# Substitutions in a minibinder against a YfiR family protein

The target was a YfiR family protein from a Burkholderiaceae bacterium.

Target sequence: MTKQALTRMLRRALVAVWLMPCLAAAQSVQENTLKAAFVYNFALFTEWPKKTSNAADSLTICFHADSDMRDVLGALDGKPVRNMVLKTRVLGALEQEVVNCNVLFIDRRDRHHWHAIRKKLAGTGVLTVTDDEDIGRGGAMIALSLSGSKMVFDIDQSAARQAGLVLSSKLLRLARTVR

Starting binder sequence: MKTLRELVEEFRELAEEMRARGGDYSAPMFFLYMAELALEEGREDEETVELFRESLEDIEEAVRRARRR

Predicted starting complex, target first:
Amino acid sequence: MTKQALTRMLRRALVAVWLMPCLAAAQSVQENTLKAAFVYNFALFTEWPKKTSNAADSLTICFHADSDMRDVLGALDGKPVRNMVLKTRVLGALEQEVVNCNVLFIDRRDRHHWHAIRKKLAGTGVLTVTDDEDIGRGGAMIALSLSGSKMVFDIDQSAARQAGLVLSSKLLRLARTVR
Amino acid sequence: MKTLRELVEEFRELAEEMRARGGDYSAPMFFLYMAELALEEGREDEETVELFRESLEDIEEAVRRARRR
């Protein structure tokens, strides 16, 4: 093999390596946009009969500032949800106002805090949604995941009912599993 | 009675129409995704297809109500 042939092979390999990150980033944006659409519909098909929102015409989705979903969830702000308006709220690291959320989205960046968050939310009627497998096993009410290339979700209906939430039968029928 | 394949196309058309008008297309997009998944998995039992028929009707009614306001 000549020096020129080896140099061409190295340059082609280097170009291929640089192109791979761009493809992954494009897939992640599409995946996160799809996840946000799911989160919106989880809110649309959930009712909070025990939470007092009579004075407010809004339904609040909360997520932490460092969430990978921050931008796509933030883009939901102002959308109609039944007879209410969806509001988004970015939570700071020391934020204790999670009980004021209707929906709390939690991802892998909160994995080590999940059990403490879950204890704070006990009995408060907050719908917990995650895209992290460990948080889902750890008792989040709805867990998004990929099965192959397809977005699916699992529901812990027992946990949702204990929190006083009512999940639509349509949502339950579309879940991969319901426990 | 509409088939699951027909329902997929109706959800797609509804989502595209609502997107083109600058409206909120999140619900029809969600049901389009779920109906396509059911179709690919061969889940075409009557209970599953009826769920999608009812969901399409609910969205269309919500759109009609929003337009009357």

All structures and effects on binding were computed, reflecting a prediction model's assessment of the interface rather than any measurement.

## E47D/D58L

E47D/D58L was predicted to bind far worse than the starting design, which remained the template. In binder helix 3, E47 and D58 had formed salt bridges with target R173 and K170, respectively. The shorter D47 hardly reached R173, while L58 lay against target F45 and binder E54 took over K170. Losing the original charge pairs probably hurt, though the substitutions were not tested separately.

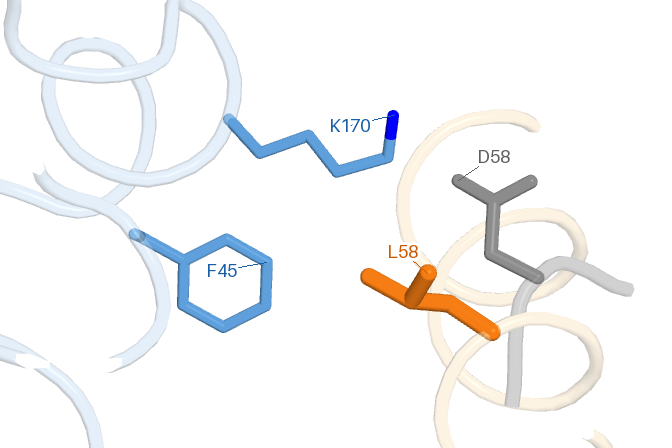
D58L near target F45 and K170, with the old side chain gray, the new one orange and target residues blue. The close-ups each come from a single predicted structure, whose polar contacts are dashed; the text follows the consensus of the predictions, so the two can differ.

## Y33F/E40A/F52D

With Y33F/E40A/F52D, predicted affinity fell sharply, and the design was dropped. The binder could no longer be placed reliably, leaving only the old contacts as clues. In helix 2, Y33 had hydrogen-bonded to the target M151 backbone and E40 had paired with target K150; in helix 3, F52 had rested on target L174. Removing either polar interaction, or putting a charge beside that leucine, could have contributed.

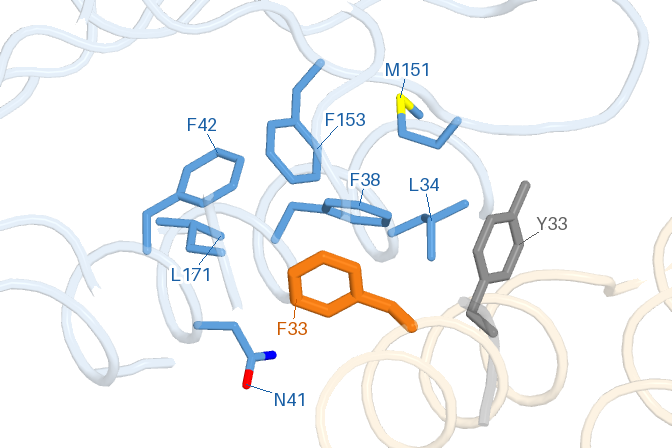
Y33F with target residues including L34, F38 and M151.

## L37N

L37N, in helix 2, was predicted to strengthen binding and entered the template. Asparagine lay against target K150 as leucine had, and binder E41 gained a salt bridge to that lysine. The benefit may have come from this neighbouring charge pair.

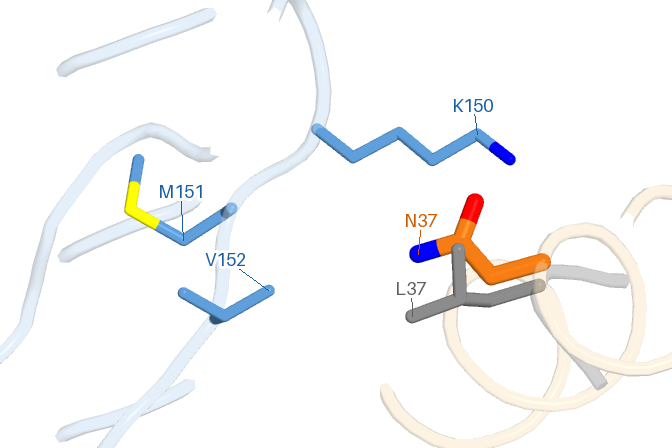
L37N beside target K150, M151 and V152.

## E41R

Predicted affinity fell with E41R, so the glutamate stayed. Reversing this helix 2 charge exchanged the salt bridge to target K150 for a glancing contact with target S147, suggesting that the lysine preferred an acidic neighbour.

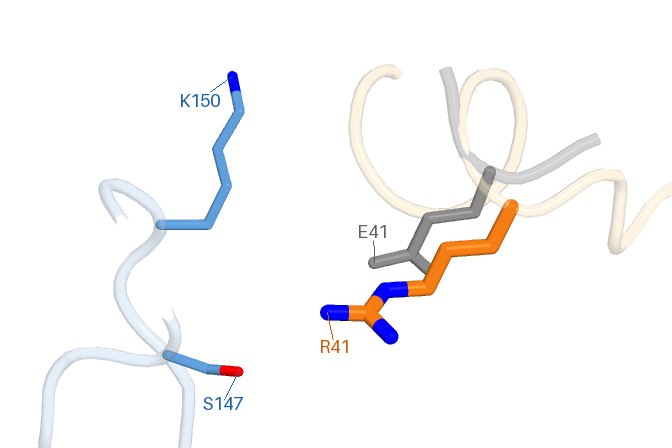
E41R near target S147 and K150.

## A27S

A27S was predicted to stabilize the complex and was carried forward. The helix 2 alanine had only grazed target N41, whereas serine hydrogen-bonded to it, plausibly explaining the gain. Packing also changed elsewhere: binder M29 picked up target L34 and A37, and binder F31 reached target K170, while binder Y33 let go of target K150 and M151.

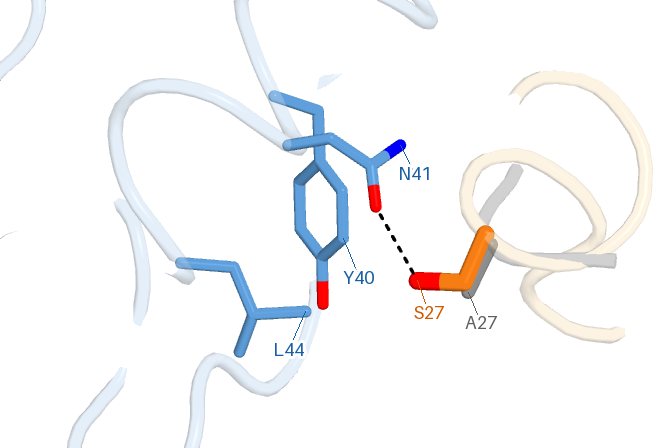
A27S with target Y40, N41 and L44.

## S27R/F30E/L51Q

S27R/F30E/L51Q was predicted to weaken binding greatly and was discarded. No trustworthy binding mode emerged. In the template, S27 had bonded to target N41, F30 had nestled among target F38, N41, F153 and L174, and L51 had lain against target K170, R173 and L174. A bulky arginine, a charge in a largely hydrophobic site and a more polar helix 3 were all possible causes.

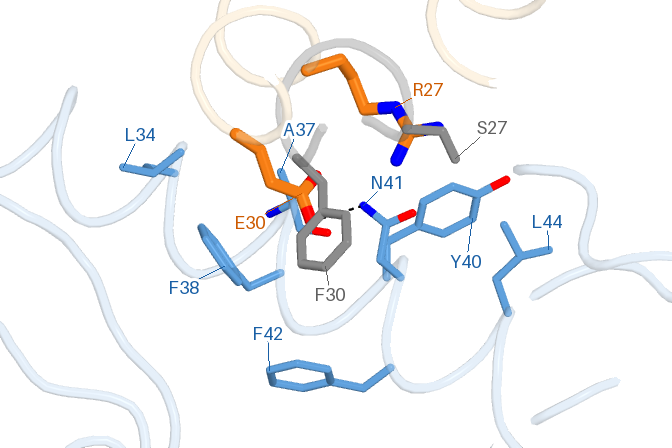
F30E and S27R among target residues including F38, Y40 and N41.

## M29F

The M29F design was predicted to bind worse, and methionine was retained. Both side chains reached from helix 2 to target L34 and A37, but the surroundings rearranged. Binder N37 and S55 lost hydrogen bonds to target M151 and K170, although binder Y33 and E40 regained their links to target M151 and K150. The rigid ring may have fitted less easily than flexible methionine.

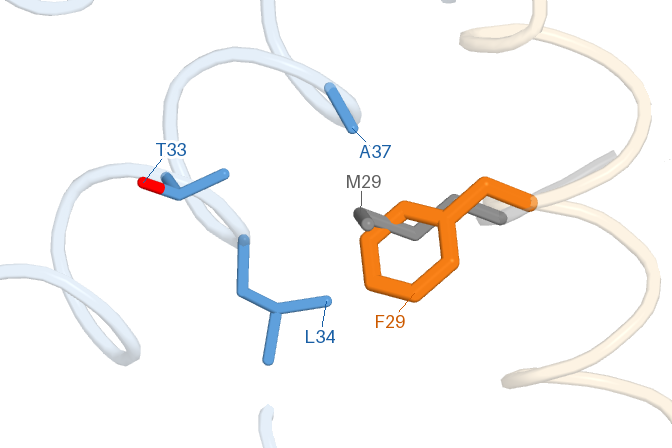
M29F against target T33, L34 and A37.

## F30Q

F30Q alone was predicted to destabilize the complex severely, leaving the template unchanged. Glutamine hydrogen-bonded to target N41 but gave up the ring's contacts with target F153 and L174. The binder shifted, and its S26 lost hold of target A37, Y40 and N41. The phenylalanine apparently anchored helix 2 in a way that a new polar bond could not replace.

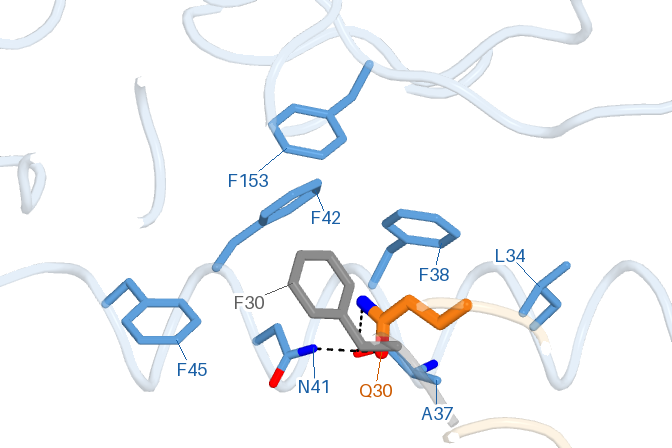
F30Q amid target residues including F38, N41 and F153.

## D24T/N37Q/L51V

Predicted affinity fell for D24T/N37Q/L51V, which was not kept. In the loop before helix 2, T24 hydrogen-bonded to target K79 instead of target Y40. Q37 lacked the bond that N37 made in this template to the target M151 backbone. V51 kept leucine's partners, but binder F31 and S55 lost target K170. Any of these changes might have outweighed the contacts recovered by binder Y33 and E40.

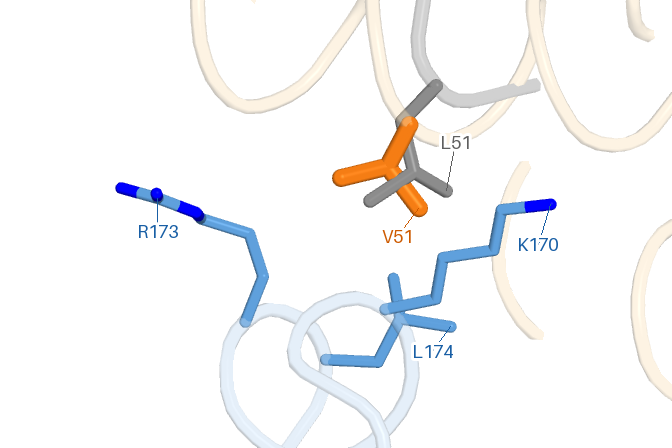
L51V facing target K170, R173 and L174.

## D24N/N37M

D24N/N37M was predicted to bind better and became the template. N24 preserved the hydrogen bond to target Y40, added one to the target P80 backbone and leaned on target K79. Unlike aspartate, its amide can donate to a backbone carbonyl. M37 lay along target K150 and V152, while binder Y33 took over the bond to the target M151 backbone. Either substitution, or both, could have supplied the gain.

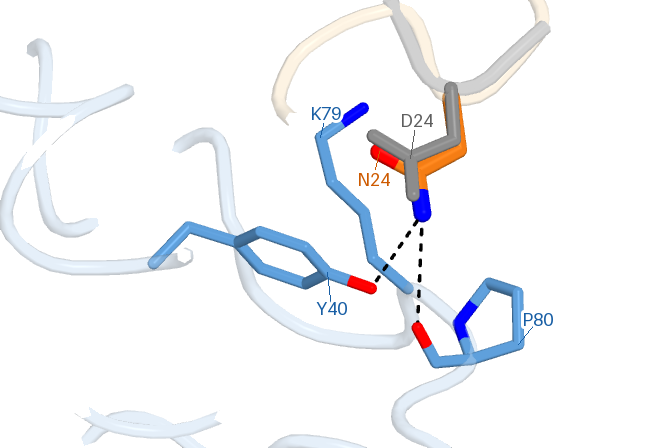
D24N with target Y40, K79 and P80.

## K2P

K2P left predicted affinity about the same and was not adopted. Neither residue made a lasting target contact from the binder's N-terminal loop, consistent with the neutral result.

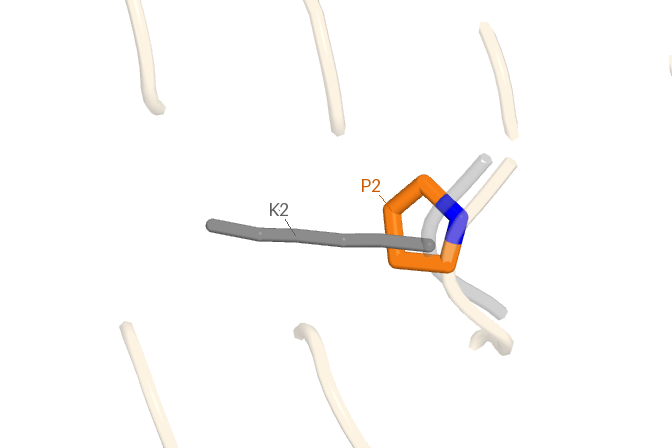
K2P, with no target residue near enough to draw.

## M18Q/S26Y/I59S

Predicted affinity rose with M18Q/S26Y/I59S, and all three substitutions were carried forward. Y26, in helix 2, kept serine's contacts with target A37 and Y40 and its backbone hydrogen bond to target N41. The larger side chain also reached target L76 and K79, although binder N24 lost its packing on K79. Positions 18 in helix 1 and 59 in helix 3 had no persistent target contacts before or after, making tyrosine the likeliest contributor, though it was never tested alone.

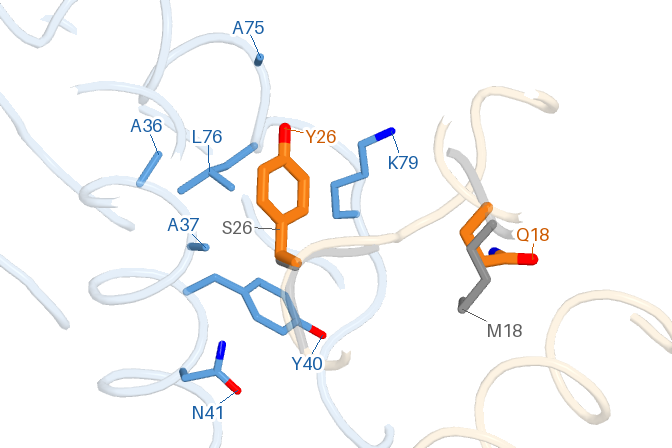
S26Y and M18Q, with target residues including Y40, L76 and K79.

## R19Y

R19Y was predicted to bind about as well as the template, which was retained. The helix 1 arginine had brushed target T33, and tyrosine instead met target W18. This contact outside the main site seemed to add little.

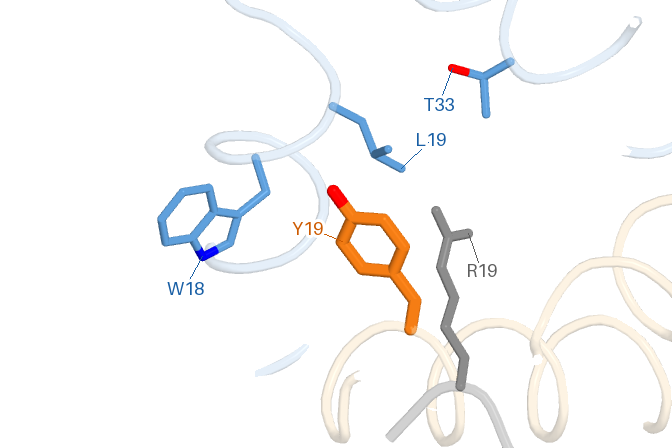
R19Y near target W18, L19 and T33.

## L51Y/S55N

L51Y/S55N made no appreciable difference to predicted binding and was set aside. Y51 kept leucine's partners and hydrogen-bonded to the target K170 backbone, while N55, also in helix 3, lost serine's bond to that lysine. Binder F31, M34 and F52 each shed some packing, so gains and losses may have cancelled.

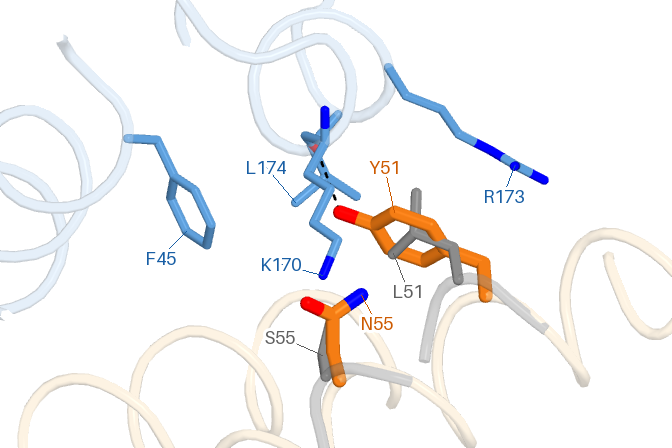
L51Y and S55N beside target F45, K170, R173 and L174.

## E47F

Predicted affinity held roughly steady with E47F, and the template kept its glutamate. Phenylalanine preserved the backbone hydrogen bond to target R173 but lost the salt bridge and packing, suggesting that these were dispensable in this template.

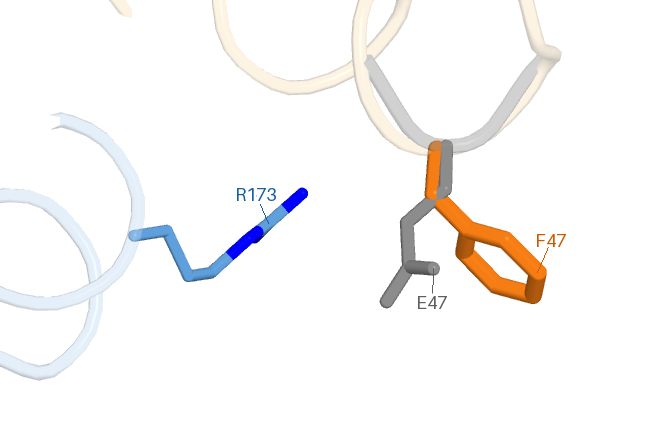
E47F next to target R173.

## F30Y/F52I

F30Y/F52I was predicted to weaken binding and was rejected. Y30 kept phenylalanine's partners, I52 no longer reached target L174, and binder F31 and S55 lost target K170. Similar losses had been tolerated with L51Y/S55N, so the contacts did not fully explain the result. A hydroxyl in the hydrophobic site around binder position 30 may have added a cost.

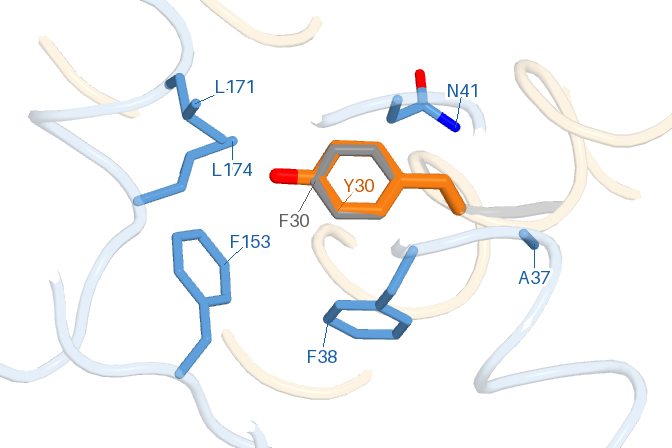
F30Y among target residues including F38, F153 and L174.

## The final design and what the target wants

The best design came from the M18Q/S26Y/I59S step and carried M18Q/D24N/S26Y/A27S/L37M/I59S overall. It was predicted to bind far better than the start.

Final binder sequence: MKTLRELVEEFRELAEEQRARGGNYYSPMFFLYMAEMALEEGREDEETVELFRESLEDSEEAVRRARRR

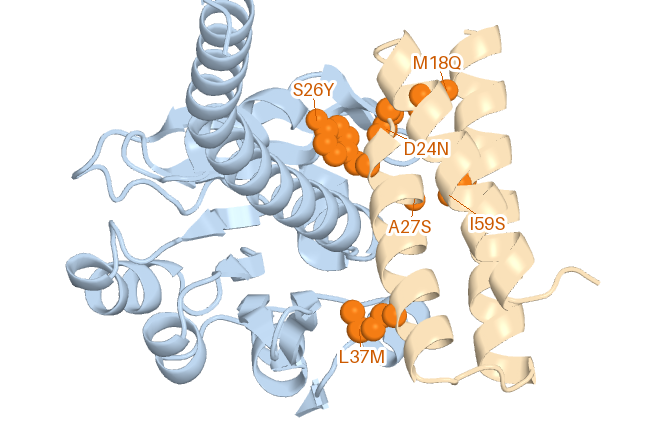
The final complex, with the target pale blue, the binder pale orange and side chains that differ from the start as orange spheres.

The predictions favored a hydrophobic face on helix 2, with binder F30, F31, Y33 and M34 covering target L34, F38, F45, F153 and L174. Phenylalanine at 30 had the clearest support. Around this core, they favored a small hydrogen-bonding serine at 27 for target N41 and an acid at 41 for target K150. An amide at 24, an aromatic at 26 and methionine at 37 belonged to improved designs, although none was tested alone.

On helix 3, binder L51 and F52 supplied hydrophobic contact with target L174, while binder S55 and D58 offered polar partners to target K170. Position 47 tolerated phenylalanine, and position 51 accepted tyrosine alongside S55N.

The predictions argued against a polar residue at 30, a positive charge at 41 and phenylalanine at 29, and, less certainly, against replacing F52 or D58. Substitutions away from the main site, at binder positions 2 and 19, brought no predicted benefit.